# Substitutions in an antibody Fv modelled against a DUF4242 protein

A lone tyrosine, the only aromatic residue at the site, stood among charged side chains on a mostly helical surface of the DUF4242 domain-containing protein from *Mycolicibacterium thermoresistibile*. All structures and effects reported here were computed by a predictive model rather than measured.

Target sequence: MRIHTVRLPCYLVEWYRPEFDTDQVGDTVARLDEGVATMCGEGVEVQLLMTLAMPSDETIFGVFAAHREEDVYEVCRRAGVPVERLATALDARIAGRPWTR

Starting Fv: VH: DVQLQESGPSLVKPSQTLSLTCSVTGDSITGNEWSWIRKFPGNRLEYMGYVARRGRTYYNPSLKSRISITRDTSKNQYYLDLNSVTTEDTATYYCANGGLVYWGQGTLVTVSA VL: DIVLTQSPATLSVTPGNSVSLSCRASQSIKKLLHWYQQKSHESPRLLIKYADELESGIPSRFSGSGSGTDFTLSINSVETEDFGMYFCQQSRSVNLTFGGGTKLEIK

Here is the predicted structure of the unmutated complex.
């Protein structure tokens, strides 16, 4: 029997930010990273894969990998940006390569 | 092994500031999120707020500007200050981690003249 | 704020029988509800997280169910050490809230 690496489901979270400000985007991302690190230190497997800021739409998107959507809700709540809208996504690959940081 | 222990006065007079300390062993204050919760007579539990691993705080709106949660990384402690207390603030106060899995033993604080 | 209403306030049971405790949320909290036990002179103890996930070290006679607004904690074959207070708690909002509690007592 071949053992596969457990593949985590992906989740798309979006936040509407009517006062969109690029400095606030940086703060939001930093708080999400903080929440992920904290949850991981508590033994929860969760990862923030990417964020997209859409100034013209006044929206920030976050893509998470986690075992359950509840873990994503908790990360966002602890970051002070509780989930408003979440969709479960199929695991779509990003061009077959990791993004550079 | 994470352990939390509350300390502070058991009696506070009305209008004073209630100040409590939570001592943490088995983990670093700056590595985690830390909370305060209280239980009133009659078994009502109230979440008071937290301090996140980088120092950002959240406070329950019912406590508004009366509450402050701070840390001292050199002592591996975090603190609760609750200003302008009244007899309505009489409760057992607990410290806990962010996930509310590890709790201190609780300390009863009575607000009385 | 999200209000959690627990019922009944007191539940009397003979050891060996099974019981169910109710928690109702004032708005949908999906599965972001947790159950705690608190015995006299002890701190709250997490039993169930995310409505139905048993916490490590908790006996399997405890189970949880529900989603949205209606949640149930079930104890199959109550044992004498199970008597005490039970609280539900939601983590849907930043302002965490607790239910008013159900006292489980010997009949």
């Amino acid at each position: 029997m071949r053992i596969h690496t457990v593949r985590l489901p992906c989740y798309l979270v979006e936040w509407y930010r009517p006062e969109f400000d690029t400095d606030q985007v940086g703060d939001t991302v930093a708080r999400l990273d903080e929440g992920v690190a904290t949850m991981c230190g508590e033994g929860v497997e969760v990862q923030l894969l990417m964020t997209l800021a859409m100034p013209s739409d006044e929206t920030i998107f976050g893509v998470f990998a986690a075992h359950r959507e509840e873990d994503v809700y908790e990360v966002c709540r602890r970051a002070g940006v509780p989930v408003e809208r979440l969709a479960t996504a199929l695991d779509a690959r990003i061009a077959g390569r990791p993004w550079t940081r | 092994d994470v352990q939390l222990q509350e300390s502070g006065p058991s009696l506070v007079k009305p209008s004073q500031t209630l100040s409590l300390t939570c001592s943490v062993t088995g983990d670093s204050i700056t590595g985690n999120e830390w909370s305060w919760i209280r239980k009133f007579p009659g078994n009502r539990l109230e979440y008071m707020g937290y301090v996140a691993r980088r120092g950002r705080t959240y406070y329950n709106p019912s406590l508004k500007s009366r509450i402050s949660i701070t840390r001292d990384t050199s002592k591996n402690q975090y603190y609760l200050d609750l200003n302008s207390v009244t007899t309505e603030d009489t409760a057992t106060y607990y410290c806990a981690n962010g996930g509310l899995v590890y709790w201190g033993q609780g300390t009863l604080v009575t607000v009385s003249a | 704020d999200i209000v959690l209403t627990q019922s009944p306030a007191t539940l009397s049971v003979t050891p060996g029988n099974s019981v169910s405790l109710s928690c109702r949320a004032s708005q949908s909290i999906k599965k972001l509800l947790h159950w705690y036990q608190q015995k006299s002179h002890e701190s709250p103890r997490l039993l169930i997280k995310y409505a139905d996930e048993l916490e490590s070290g908790i006996p399997s006679r405890f189970s949880g169910s529900g989603s949205g607004t209606d949640f149930t904690l079930s104890i199959n074959s109550v044992e004498t050490e199970d008597f005490g207070m039970y609280f539900c708690q939601q983590s849907r909002s930043v302002n965490l809230t607790f239910g008013g509690g159900t006292k489980l007592e010997i009949k």

Binder residues carry H: (heavy) or L: (light) and are numbered sequentially along each chain; unprefixed residues belong to the target. Each mutant was built from and compared with the incumbent, the best design so far.

## 1. H:R54A/L:L32I/L:L96P

H:R54A/L:L32I/L:L96P was predicted to bind far worse than the starting design. Originally, H:Arg54 in CDR-H2 lay against Glu34, L:Leu32 in CDR-L1 against Glu70 and Tyr73, and L:Leu96 in CDR-L3 against Arg77. The mutant could not be placed reliably. Proline may have distorted CDR-L3, but no substitution could be singled out.

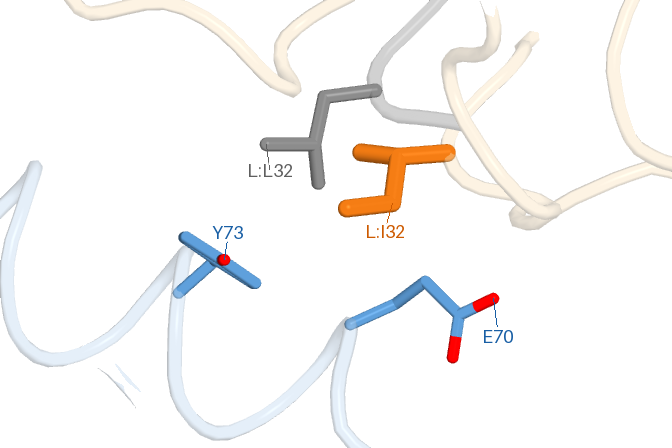
L:L32I beside Glu70 and Tyr73, with the old side chain gray, the new one orange and target residues blue. Each close-up shows one of several predicted models, with close polar atoms joined by dashes; the text goes by what most predictions agree on, which may be fewer bonds.

## 2. L:Y50K/L:S93W

L:Y50K/L:S93W was predicted to weaken binding greatly. L:Tyr50 in CDR-L2 had rested on Glu70, while L:Ser93 in CDR-L3 only grazed Arg77. No dependable complex emerged to show whether losing the ring or adding a bulky tryptophan mattered more.

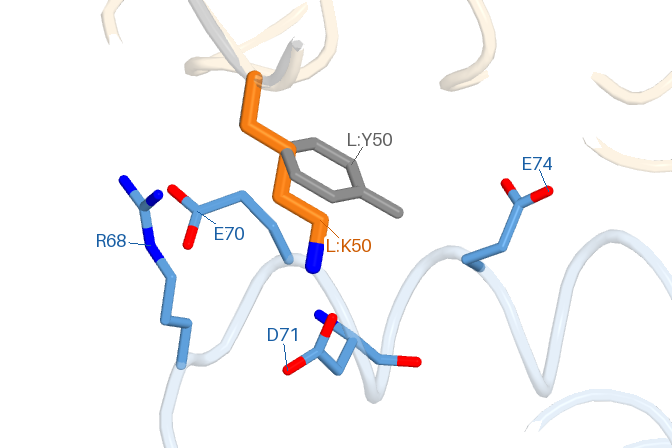
L:Y50K, laid onto the earlier design's pose, with Arg68, Glu70, Asp71 and Glu74.

## 3. H:G99R

H:G99R in CDR-H3 was predicted to be harmless but no improvement, and was not kept. Glycine had scarcely reached Glu42 and Arg78. Arginine lay against Glu42, and H:Glu33 gained a salt bridge to Arg78, yet these added contacts brought no evident benefit.

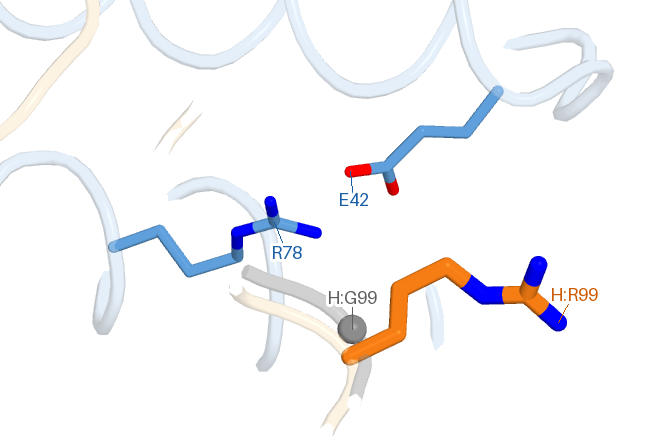
H:G99R with Glu42 and Arg78.

## 4. H:A52T

H:A52T was predicted to strengthen binding and became the incumbent. In CDR-H2, alanine had only brushed Glu34, whereas threonine hydrogen-bonded to it. A small hydroxyl-bearing side chain plausibly suited this carboxylate, supplying a donor with little bulk. The H:Arg53 backbone also bonded to Glu34, and H:Glu33 gained contact with Thr38 and a salt bridge to Arg78, although H:Arg56 lost its hydrogen bond to the Arg78 backbone.

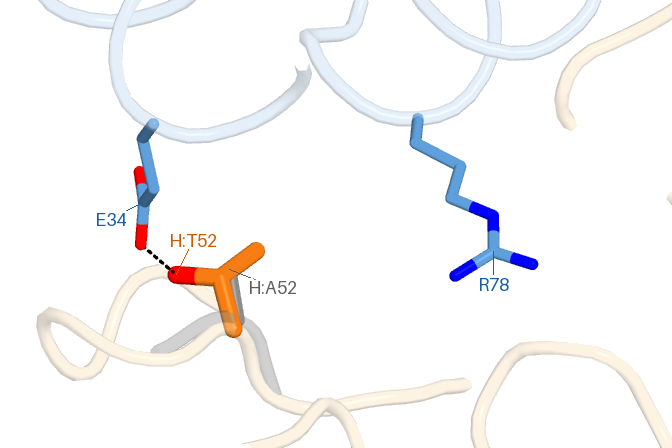
H:A52T with Glu34 and Arg78.

## 5. H:T52R

H:T52R was predicted to be very harmful. It removed the threonine that bonded to Glu34, and the Fv no longer had a well-defined placement. Although arginine complements glutamate in charge, it was probably too large for a position that had accommodated alanine and threonine.

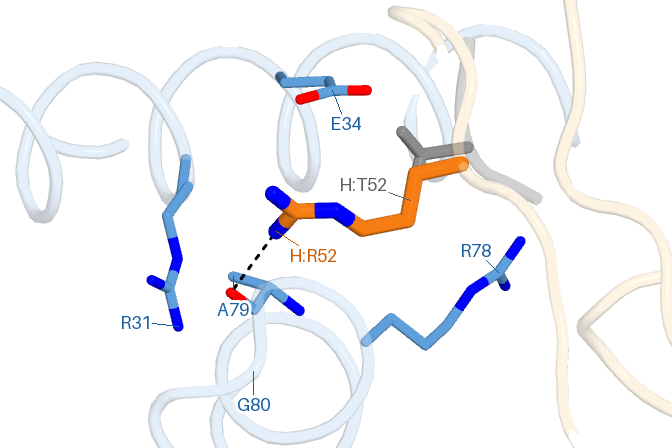
H:T52R among Arg31, Glu34, Arg78, Ala79 and Gly80.

## 6. H:G99A/L:K30D

The H:G99A/L:K30D mutant was predicted to bind much worse. L:Lys30 in CDR-L1 had formed a salt bridge with Glu69 and leaned on Tyr73. Aspartate hydrogen-bonded to Tyr73 but put a negative charge beside Glu69. Repulsion was the likelier cause, since H:Ala99 remained as marginal to the interface as glycine.

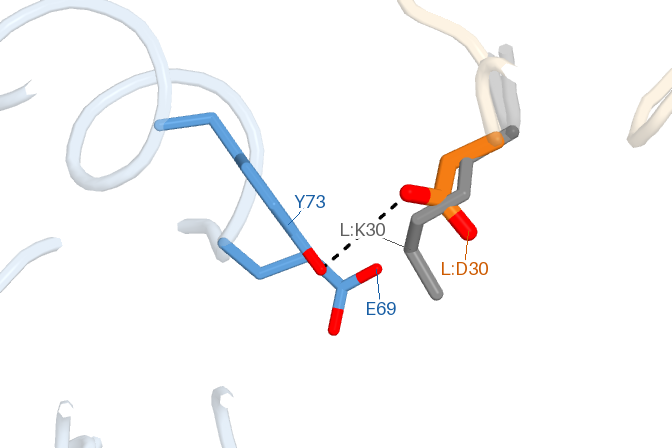
L:K30D with Glu69 and Tyr73.

## 7. H:G55P/L:R92K/L:S93F

Together, H:G55P/L:R92K/L:S93F were predicted to weaken binding sharply. L:Arg92 in CDR-L3 had lain against Tyr73 and hydrogen-bonded to the Val83 backbone; lysine did neither, merely skimming Arg77 and Pro82. L:Phe93 stayed peripheral, and H:Pro55 in CDR-H2 lost glycine's faint contact with Glu34. L:Ser91 gained packing and a backbone hydrogen bond with Arg77. The lost arginine contacts or proline's backbone constraint could have explained the decline.

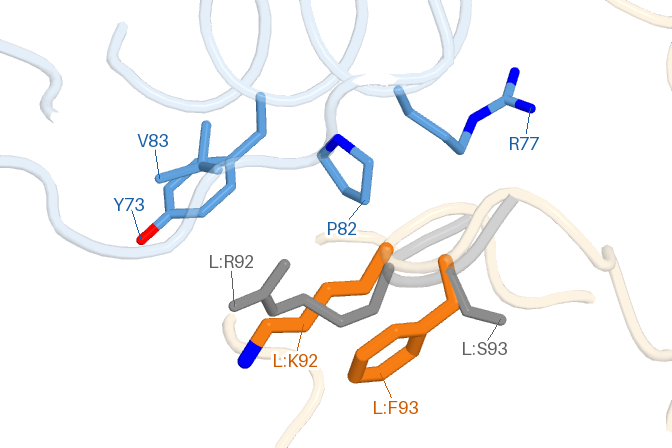
L:R92K/L:S93F with Tyr73, Arg77, Pro82 and Val83.

## 8. L:V94R

With L:V94R alone, the Fv was predicted to bind far worse. This CDR-L3 valine had sat against Gly80 and Pro82 in a target loop. The mutant gave no trustworthy arrangement, suggesting that a long, charged side chain could not replace compact, nonpolar packing there.

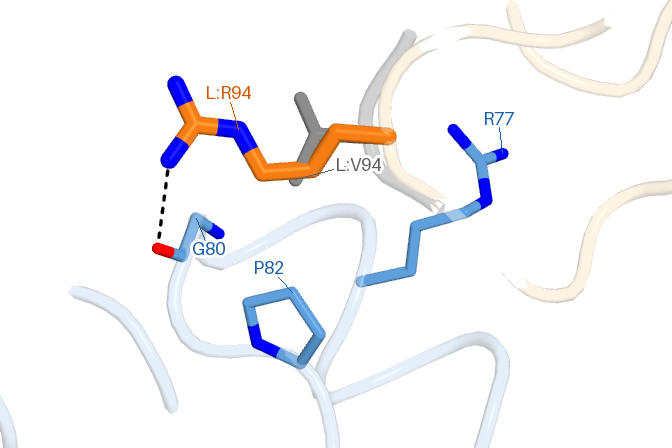
L:V94R with Arg77, Gly80 and Pro82.

## 9. H:E33D/H:G99A

H:E33D/H:G99A was predicted to be helpful, and both substitutions joined the incumbent. In CDR-H1, H:Asp33 kept the salt bridge to Arg78 but gave up glutamate's packing against Thr38 and Arg78. H:Ala99 still hardly met the target. Nearby, H:Tyr50 gained packing against Arg78 and a hydrogen bond to the Arg77 backbone, while H:Arg53 bonded to the Ala37 backbone. The shorter acid may have let CDR-H2 settle more favorably, though its effect was not isolated.

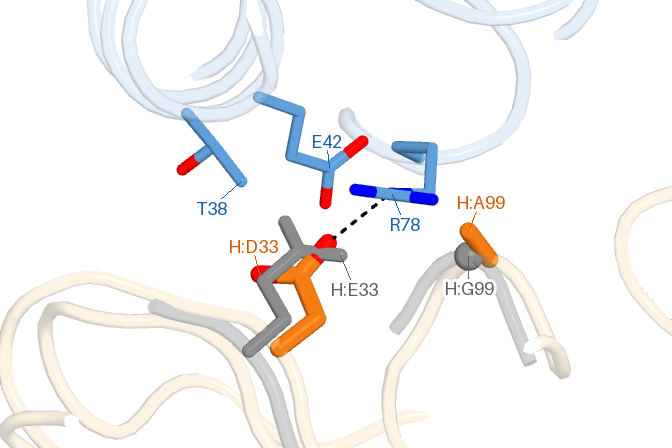
H:E33D/H:G99A with Thr38, Glu42 and Arg78.

## 10. H:R54G/L:E53D/L:S93E

H:R54G/L:E53D/L:S93E was predicted to bind better and became the incumbent. H:Gly54 lost arginine's packing against Glu34 but retained the backbone hydrogen bond, which requires no side chain. L:Asp53 in CDR-L2 preserved the salt bridge to Arg68, and L:Glu93, like serine, only grazed Arg77. These contacts did not explain the gain.

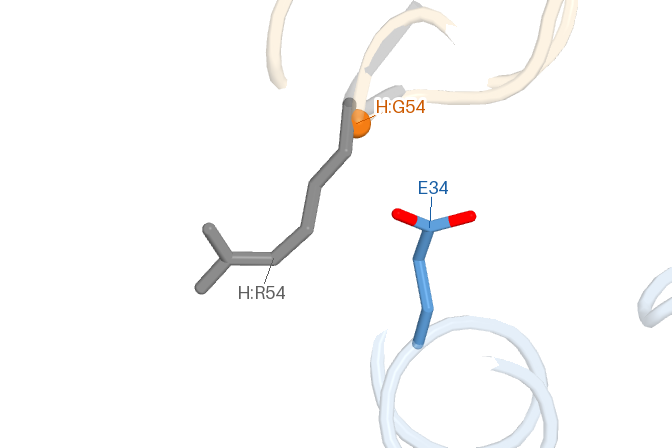
H:R54G with Glu34.

## 11. H:R53Q/H:A99V

H:R53Q/H:A99V was predicted to weaken binding. H:Arg53 in CDR-H2 had stretched across Glu34, Ala37 and Thr38, hydrogen-bonding to the Ala37 backbone. Glutamine lost Ala37 and bonded instead to Thr38 and the Glu34 backbone. H:Val99 made only glancing contacts, and L:Ser91 came to rest against Arg77. The cost could not be assigned to either substitution.

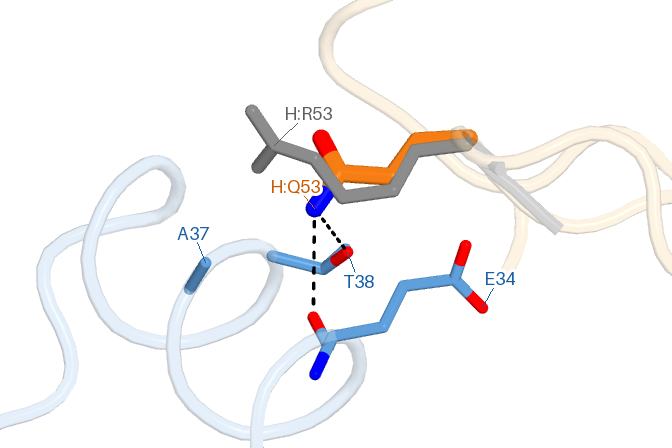
H:R53Q with Glu34, Ala37 and Thr38.

## 12. L:L32V

L:L32V was predicted to be harmful. Leucine had spanned Glu70 and Tyr73, whereas valine reached only Tyr73. The shorter side chain probably filled this space less well, and new packing between L:Ser91 and Arg77 did not compensate.

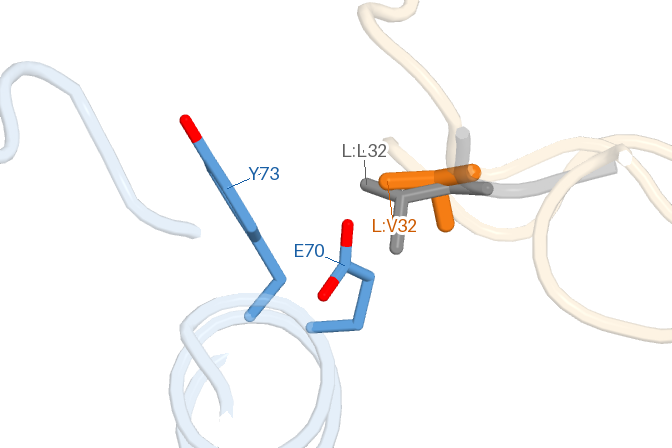
L:L32V with Glu70 and Tyr73.

## 13. H:R53P/L:L32I/L:L96F

The H:R53P/L:L32I/L:L96F mutant was predicted to bind far worse. It altered the residues facing Glu34, Ala37 and Thr38 on the heavy-chain side and Glu70, Tyr73 and Arg77 on the light-chain side, and yielded no reliable complex. Proline's rigidity, isoleucine's branching or phenylalanine's bulk could each have contributed.

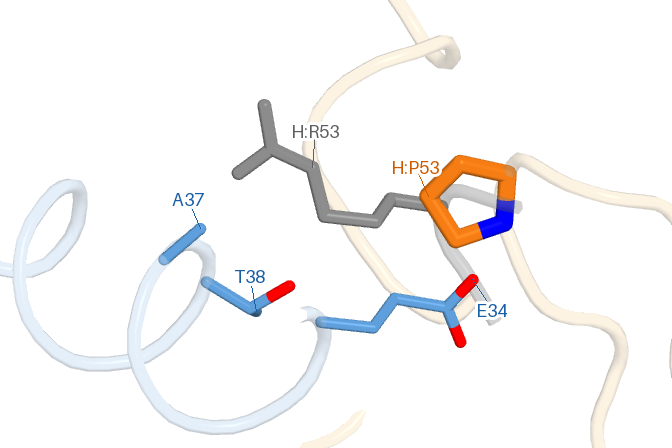
H:R53P, laid onto the earlier design's pose, with Glu34, Ala37 and Thr38.

## 14. H:T30S/H:R53Q/L:K30R

H:T30S/H:R53Q/L:K30R was predicted to leave binding about unchanged, so the incumbent stood. Neither H:Thr30 nor H:Ser30 in CDR-H1 engaged the target consistently. H:Gln53 again traded Ala37 for hydrogen bonds to Thr38 and the Glu34 backbone. L:Arg30 kept lysine's contacts and added a hydrogen bond to Tyr73. Either glutamine cost little, or its companions offset the loss.

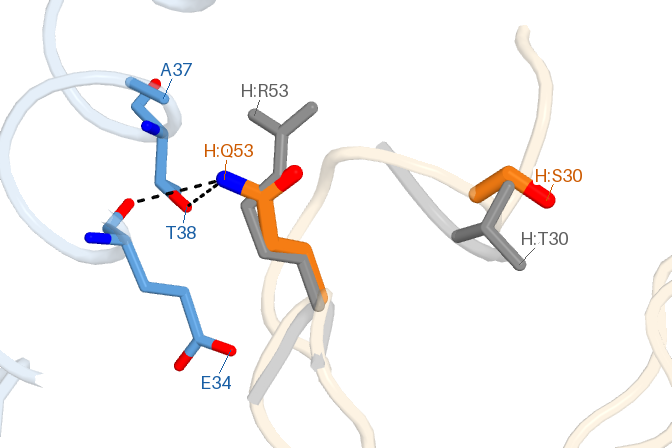
H:R53Q/H:T30S with Glu34, Ala37 and Thr38.

## 15. H:R53N/L:S91D

H:R53N/L:S91D was predicted to weaken binding severely. The short H:Asn53 lost Ala37 and scarcely reached Glu34 and Thr38. In CDR-L3, where serine had made little contact, L:Asp91 gained packing and a backbone hydrogen bond with Arg77 but brought its charge close to Glu74. Both lost reach and repulsion were plausible causes.

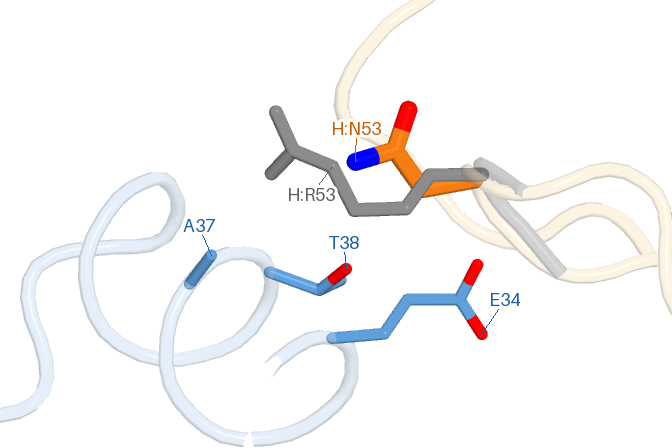
H:R53N with Glu34, Ala37 and Thr38.

## Final design and target preferences

Mutant 10 was the best design and was predicted to bind far better than the start. It carried H:E33D/H:A52T/H:R54G/H:G99A/L:E53D/L:S93E.

Final Fv: VH: DVQLQESGPSLVKPSQTLSLTCSVTGDSITGNDWSWIRKFPGNRLEYMGYVTRGGRTYYNPSLKSRISITRDTSKNQYYLDLNSVTTEDTATYYCANGALVYWGQGTLVTVSA VL: DIVLTQSPATLSVTPGNSVSLSCRASQSIKKLLHWYQQKSHESPRLLIKYADDLESGIPSRFSGSGSGTDFTLSINSVETEDFGMYFCQQSREVNLTFGGGTKLEIK

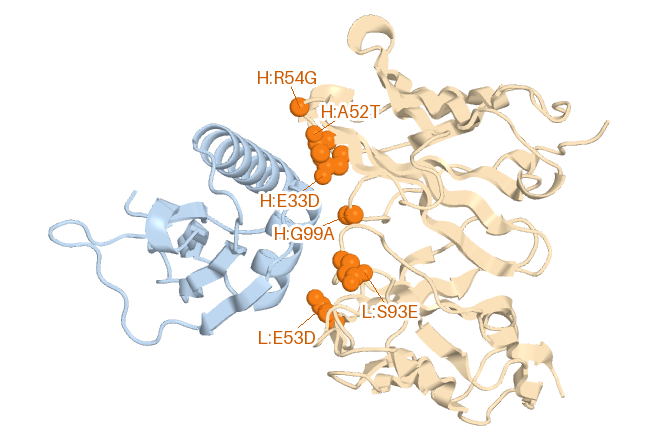
The final complex, with the target pale blue, the binder pale orange and side chains that differ from the start as orange spheres.

On the heavy chain, the predictions favored a small hydrogen-bond donor, H:Thr52, facing Glu34, the only gain traced to a single substitution. The preferred design also set a short acid, H:Asp33, and an aromatic ring, H:Tyr50, against Arg78, with the long H:Arg53 reaching Ala37. H:Gly54 bonded to Glu34 through its backbone, while the unvaried H:Arg56 and H:Tyr58 engaged Asp27 and Ala79, respectively.

On the light chain, they favored complementary charges: a base at L:30 for Glu69 and an acid at L:53 for Arg68. Nonpolar packing came from L:Leu32 across Glu70 and Tyr73 and from the compact L:Val94 against Gly80 and Pro82. L:Tyr50, L:Arg92 and L:Leu96 also appeared worth keeping, although they were changed only in combinations.

The predictions argued against arginine at H:52 or L:94 and against shortening L:Leu32. Less directly, they disfavored acids beside Glu69 or Glu74 and prolines introduced into the contacting loops.